# An antibody Fv interface with a DUF4031 domain

## The target and its site

The target was a DUF4031 domain-containing protein from Actinomycetes, possibly represented here by a single domain.

Target sequence: MTVYVDNARIPARVGRHATTWSHLFADTQDELHAFAARLGLRRSWFQDPVKIGKPFKARPGSRAAENWHYDVTESKRAQAVRLGAVEVSWRDAVAIINARYQAGQGAESEMEKQA

The binder was an antibody Fv, comprising heavy and light variable domains.

Starting design: VH: EVQLVESGGGLIQPGGSLRLSCVVSGFTFRLSHMSWIRQAPGKGLEWVSVIRLLDITSYADSVKGRFTISRDSSQNTLYLQMNSLRAEDTAVYYCARGRRSLNAWGQGTLVTVSS VL: DIQMTQSPSPLSASVGDRVTITCQASQDISHFLNWYQQKPGKAPKLLIHDASRLQAGVPSRFSGSGSGTDFTFTISSLQPEDIATYYCQQHFSTPLTFGGGTKVEIK

Computed backbone of the complex, before any changes:
């Protein structure tokens, strides 16, 4: 499995503590959910663009629908890296998701899933 | 038809360098994850390295700093640059395709590191 | 790193026998485990991915089960062409790791 964590580090608060949000994502959702469970993340924290609008829900099958992820604090980010998540820049994260989306528009994605 | 063909193996002295090639066809190479796996004579399988989308790489600890995985998508060729070779690097080297599994393999190329 | 322990090794059986190979991971890997067959002098071939999913074109006598740390690979009726070494491999995290292999021989 390949799980990625970016370096967005968007300022945030968790309880009384200042921290940052970075994004945890993967090649497939089942890989992401299994890895997130190992980090102690709750499934309800999953950010699914089809189900959560900002301001609008993404259309199923759109590029925006591919932005599914978990938000991680700096502490959880560090733990993810120790468990084998691949560190990427936020720019590389966008490019990975774009490439995954483009691959899903063709027969190559179906062949790779079936293989 | 998916094909993977390794080449570039041979006999080399310790401290020497070799570059392995894997020429591929029958799938969209630029979108694929590709790995090198090695097998010492009479021994089991050992993962060496992977190259992912955007050429994001990972390595086994035993080869970090000495081996470099790369690809030329215009030539459908995966490479493994092996520097500072040691006797324990003696193995058949396979290239393999896959994100969640190694679903296509070449037939391998033998590297022998001996005085 | 995740260690993968295979047993038995080696294994001898007769044609028609049910063959069972086990694989244990040093930590929970969910269902992210693959099984490969390697015949002498040949590259490995993927048989089963994600613990229990049979690759297209693989005979139905091959099966896999398990989740977490304990996994089982079964050949329901051993055939002469099944003489090979079988490897489990976790794909939960890098470094990707293989079991030590189980050489299956015909009595």

The site took in both ends of the target chain, M1 and A115, the loop and helix from D27 to R38, and the helix running through D92 to A103. Binder residues carry the prefix H: (heavy) or L: (light), target residues carry none, and numbering is sequential along each chain. All structures and binding effects described here were predicted by computation, and none was measured. Each candidate was built from, and compared with, the best design up to that point, called the working design.

## CDR-L3, CDR-H2 and their neighbours

The candidate bearing L:F92L was predicted to perform far worse than the starting design. The phenylalanine in CDR-L3 had rested against M1 and R38, whereas leucine reached only R38. Although H:R99 gained a backbone hydrogen bond with M1, this apparently did not replace the lost nonpolar contact.

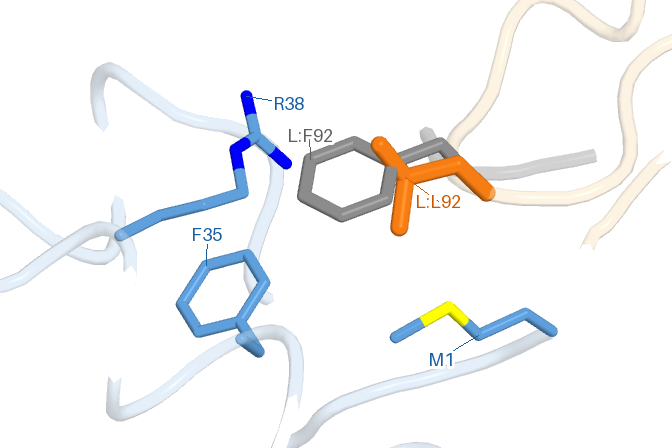
L:F92L beside M1, F35 and R38, with the old side chain gray, the new one orange and target residues blue. Only one of the repeated predictions is pictured each time, with dashes for its possible hydrogen bonds; a bond that most other predictions lack is treated as absent in the text.

Following H:L54V, the modelled complex was more stable, and this candidate became the working design. The shorter CDR-H2 side chain kept A95 and I96 but released D92. Meanwhile H:R30 gained a hydrogen bond to Q102, H:R52 met Y4 and H:I56 met V88, although H:R99 lost its salt bridge with D27. A compact residue may have let the heavy chain settle better against the helix.

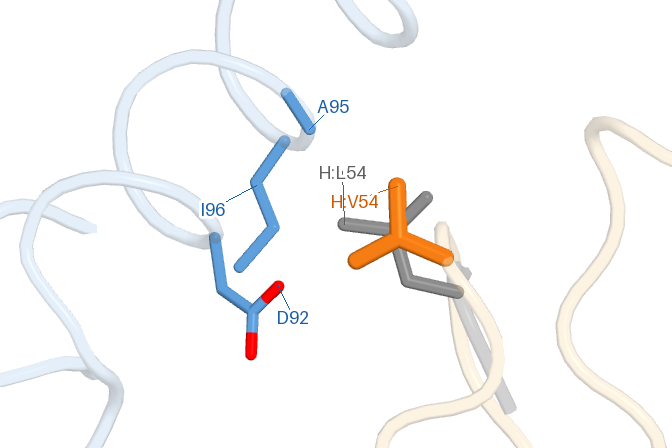
H:L54V with target residues D92, A95 and I96.

The model indicated that H:R52F with H:R99V greatly weakened the interface. H:R52 had hydrogen-bonded to T2 and lain along T2 and Y4, while H:R99 had only grazed M1 and E112. Neither replacement side chain could donate a hydrogen bond, and the candidate could not be placed reliably on the target. H:R52 had more to lose, but the two effects were not separated.

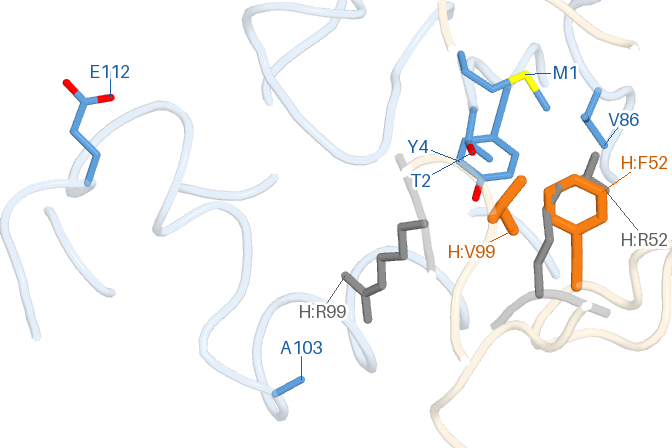
H:R52F and H:R99V with target residues M1, T2, Y4, V86, A103 and E112.

Once L:S93I was introduced, the Fv became a tighter predicted binder, and the mutation was retained. Serine in CDR-L3 had skimmed L83 and G84, and isoleucine did little more, also brushing R38. Elsewhere, H:R100 gained a hydrogen bond to T28 and L:F92 reached A34, while L:F32 and L:H91 lost interactions with M1. The benefit may have come from a shift of the loops towards the helix containing A34.

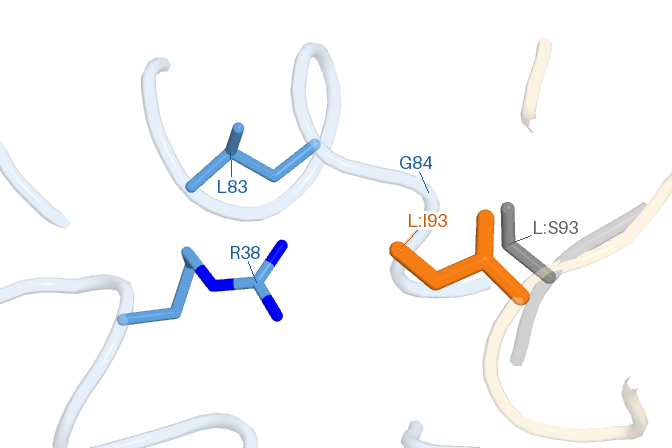
L:S93I with target residues R38, L83 and G84.

For H:I56M with L:H91L, the computed verdict was strongly unfavorable. Methionine in CDR-H2 preserved the contacts with V88 and I96 but lost D92. Leucine in CDR-L3 formed a backbone hydrogen bond with M1, which histidine had only brushed. H:R99 reached D27, and L:H49 parted from A115. These modest changes did not explain so large a decline or identify the mutation responsible.

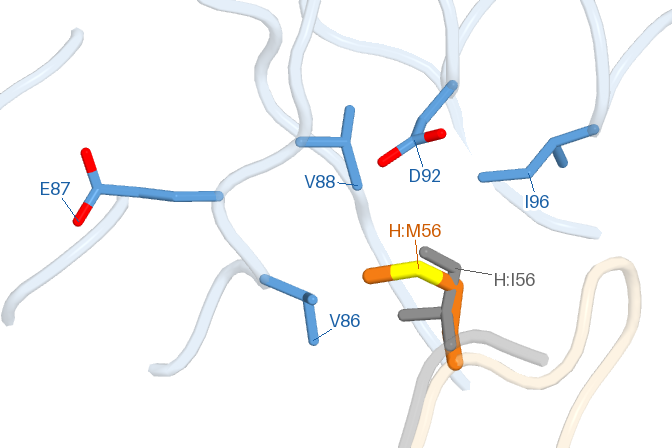
H:I56M with target residues V86, E87, V88, D92 and I96.

When L:R53K and L:H91S were put into the binder, predicted affinity held, and the working design was unchanged. Neither residue at L:53, in CDR-L2, engaged the target steadily, and serine at L:91 made the same glancing contact with M1 and E31 as histidine. The histidine ring therefore seemed dispensable in this setting.

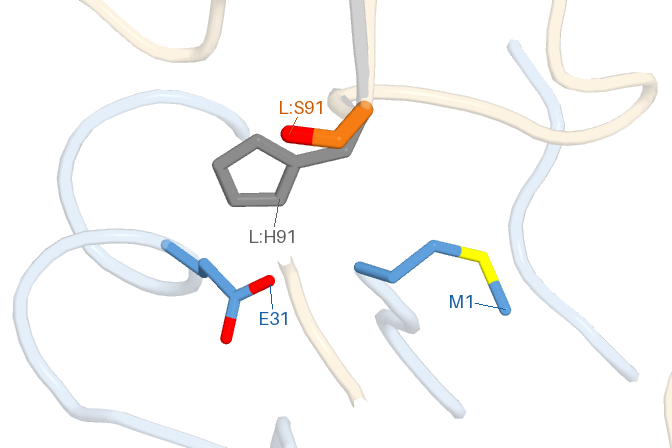
L:H91S with target residues M1 and E31.

The candidate bearing H:V54F underperformed the working design in the prediction. Phenylalanine still met A95 and I96, but the contacts of H:R30 with Q102, H:L31 with A103 and H:R52 with Y4 disappeared. New interactions at D27, E31 and M1 did not compensate. Since valine had surpassed both leucine and phenylalanine, bulk here probably held neighbouring residues away from the target.

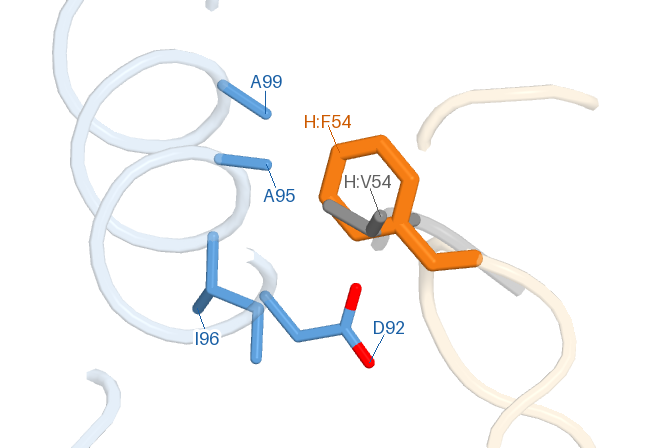
H:V54F with target residues D92, A95, I96 and A99.

Following H:L53F and H:R100V, the complex was predicted to be much less stable, and no dependable binding arrangement emerged. H:L53 had lain against the target's A99 and R100, while H:R100 in CDR-H3 had hydrogen-bonded to T28 and formed salt bridges with D30 and E31. Removing a positive charge from this acidic patch was a plausible cause, but so was crowding by the new aromatic ring.

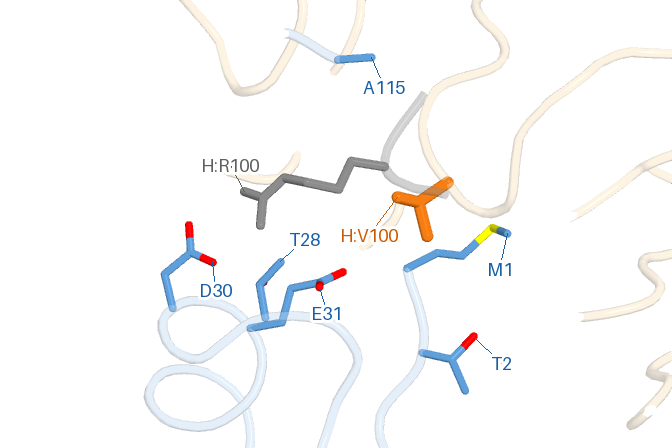
H:R100V, laid onto the earlier design's pose, with target residues M1, T2, T28, D30, E31 and A115.

## The surfaces facing the target's termini

According to the model, H:G98V with L:Q55R strengthened the interface, and both were carried forward. Glycine in CDR-H3 had scarcely reached M1, whereas valine pressed against it, joined by H:H33 and H:V50. H:H33 also gained a hydrogen bond to D27, although H:I56, H:R99 and H:R100 each gave up an interaction. In CDR-L2, glutamine had brushed A115, and arginine had no stable partner. Better enclosure of the hydrophobic methionine was a likely explanation, but neither mutation was tested alone.

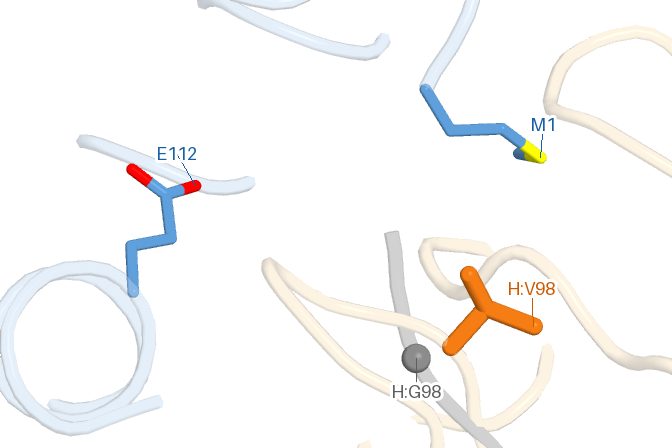
H:G98V with target residues M1 and E112.

With L:H49Y introduced, the Fv was expected to bind neither more tightly nor more weakly, and the mutation was not kept. Tyrosine at this framework position retained the contact with A115 and extended to Q114. The added contact, on a possibly mobile chain end, seemed to be worth little.

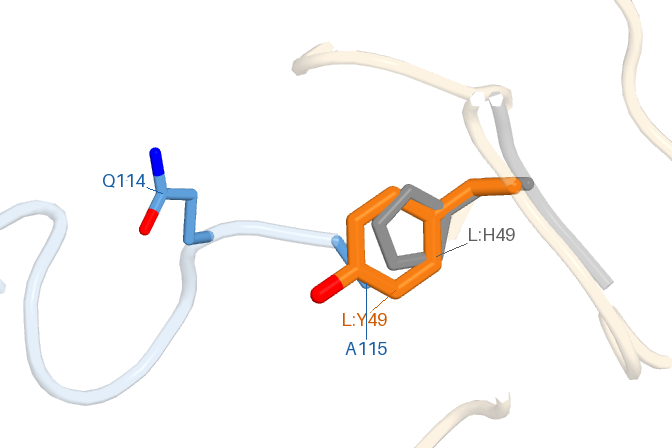
L:H49Y with target residues Q114 and A115.

The computed verdict on H:V98R was neutral, so valine remained. Arginine still lay against M1 and added a hydrogen bond to its backbone, while H:R97, H:R99 and H:R100 gained contacts with E108, E112 and Q114, respectively. However, H:H33 and H:V50 withdrew from M1, and the hydrogen bond to D27 was lost. The gains and losses appeared to cancel.

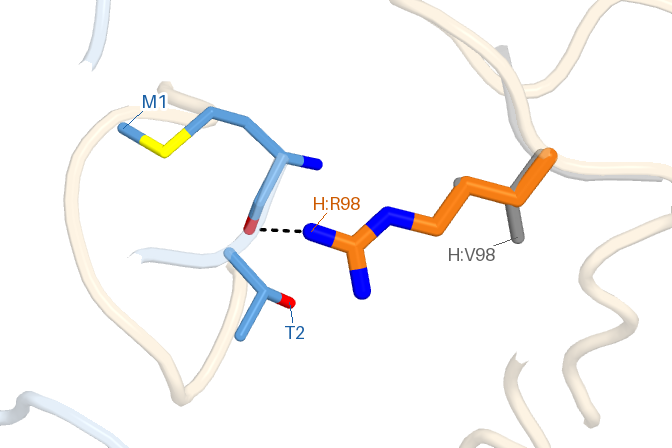
H:V98R with target residues M1 and T2.

When H:R97M was placed in the binder, predicted affinity fell. Neither side chain made lasting contact with the target, yet H:V50 and H:V98 lost M1, and H:H33 lost its hydrogen bond to D27. The arginine may have acted indirectly, supporting the shape of CDR-H3 or complementing the acidic target.

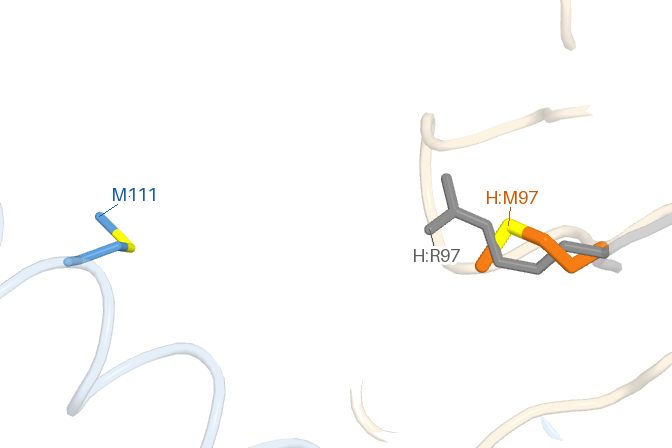
H:R97M with target residue M111.

## The light-chain loops and CDR-H1

The candidate bearing H:F27G and L:F92Y was predicted to fare worse than the working design. L:F92 had by then settled against E31, A34 and F35, which tyrosine only skimmed, and L:I93 also lost F35. Neither residue at H:27 contacted the target steadily, but nearby H:R30 lost its hydrogen bond to Q102. The added hydroxyl may have fitted poorly, or glycine may have loosened CDR-H1.

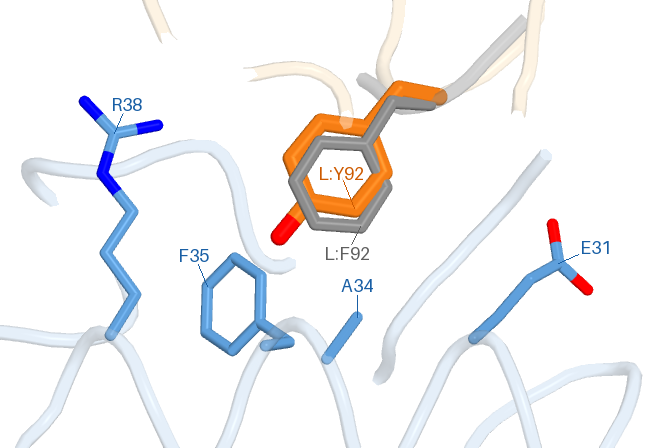
L:F92Y with target residues E31, A34, F35 and R38.

Following L:F32I, the modelled complex was about equally stable, and the mutation was set aside. Phenylalanine in CDR-L1 had covered D30 and E31, while isoleucine reached only E31. New contacts from H:R100 to T28 and E31, and from H:R97 to E108, may have offset the smaller surface.

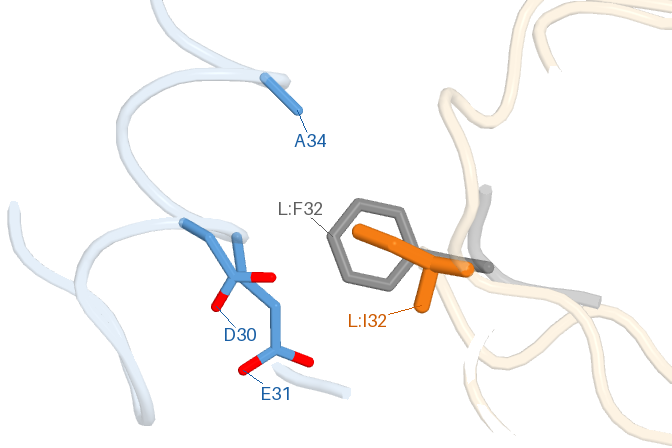
L:F32I with target residues D30, E31 and A34.

The model indicated that L:I93V left the strength of the interface intact, and isoleucine was kept. In the working design, L:I93 now rested against F35 and G84, and valine preserved only the F35 contact. Together with the earlier gain over serine, this suggested that a branched nonpolar side chain mattered more than its exact length.

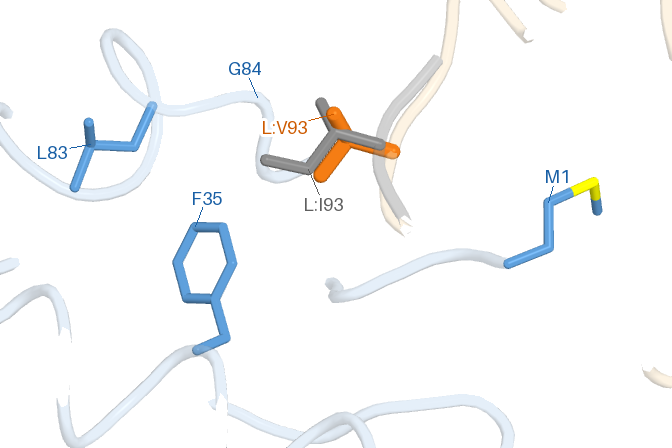
L:I93V with target residues M1, F35, L83 and G84.

Once L:H49V and L:F92V were introduced, predicted binding was neither tighter nor weaker, so neither was adopted. L:V49 still met A115, but L:V92 abandoned E31, A34 and F35 and merely grazed M1 and T2. Neighbouring light-chain contacts with D30, F35 and M1 also lapsed, while L:F32 gained A34 and H:R100 gained T28 and Q114. Given the earlier cost of leucine, the contacts did not readily explain this tolerance, and the changed background or second mutation may have mattered.

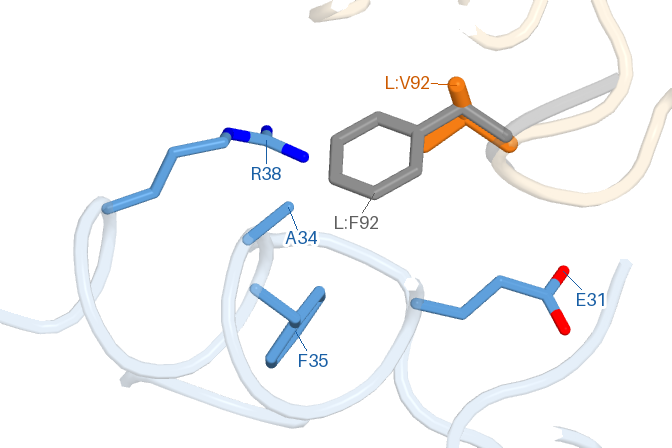
L:F92V with target residues E31, A34, F35 and R38.

For H:T28R with L:D28E, the predicted verdict was neutral, and the working design stood. Threonine in CDR-H1 had lacked a steady partner, whereas arginine lay against A103 and hydrogen-bonded to the backbone of Q102 and A103. In CDR-L1, glutamate lost the backbone hydrogen bond that aspartate had made to R38, and H:N103 lost its bond to A115. Gains at one edge may have balanced these losses.

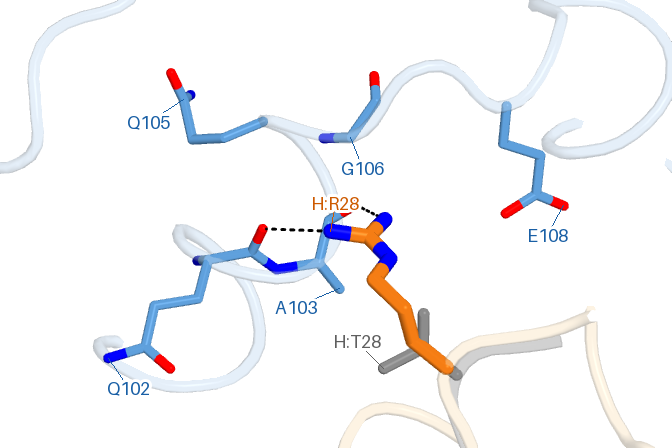
H:T28R with target residues Q102, A103, Q105, G106 and E108.

## The interface as a whole

The best design carried H:L54V, H:G98V, L:Q55R and L:S93I. It was predicted to bind far better than the starting design, and its interface was modelled with confidence.

Final design: VH: EVQLVESGGGLIQPGGSLRLSCVVSGFTFRLSHMSWIRQAPGKGLEWVSVIRLVDITSYADSVKGRFTISRDSSQNTLYLQMNSLRAEDTAVYYCARVRRSLNAWGQGTLVTVSS VL: DIQMTQSPSPLSASVGDRVTITCQASQDISHFLNWYQQKPGKAPKLLIHDASRLRAGVPSRFSGSGSGTDFTFTISSLQPEDIATYYCQQHFITPLTFGGGTKVEIK

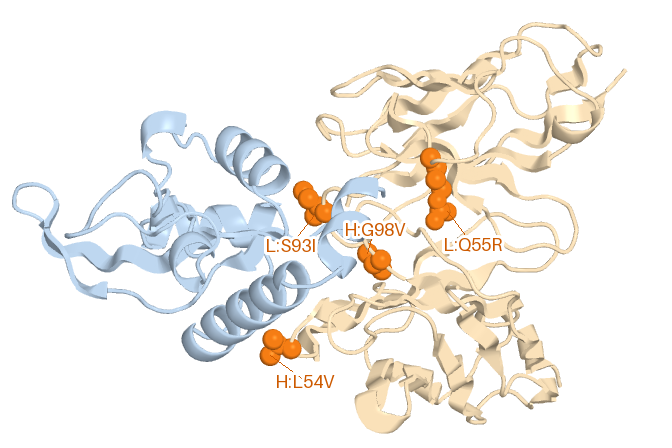
The whole final complex, with the target pale blue, the binder pale orange and side chains that differ from the start shown as orange spheres.

The predictions favored surrounding M1 with side chains from both domains: H:H33, H:V50, L:H91, L:T94, L:L96 and H:98, where valine and arginine served equally. They also favored compact nonpolar residues along the helices, with valine at H:54 against A95 and I96, and isoleucine or valine at L:93 against F35. The preferred designs retained H:L53 against A99 and R100, and H:I56 against V88. Phenylalanine remained the best-supported choice at L:92, although an aromatic ring was not always required.

Polar contacts completed the modelled interface, with H:R100 at D30, H:H33 at D27, H:R52 at T2 and H:R30 at Q102. The predictions argued against bulk at H:54 and against replacing H:R97, despite its lack of direct contact. Nonpolar replacements of H:R52 or H:R100 also looked risky, though each was tested only alongside another mutation. Extra contacts at the rim, near Q114 or A103, brought no net predicted benefit.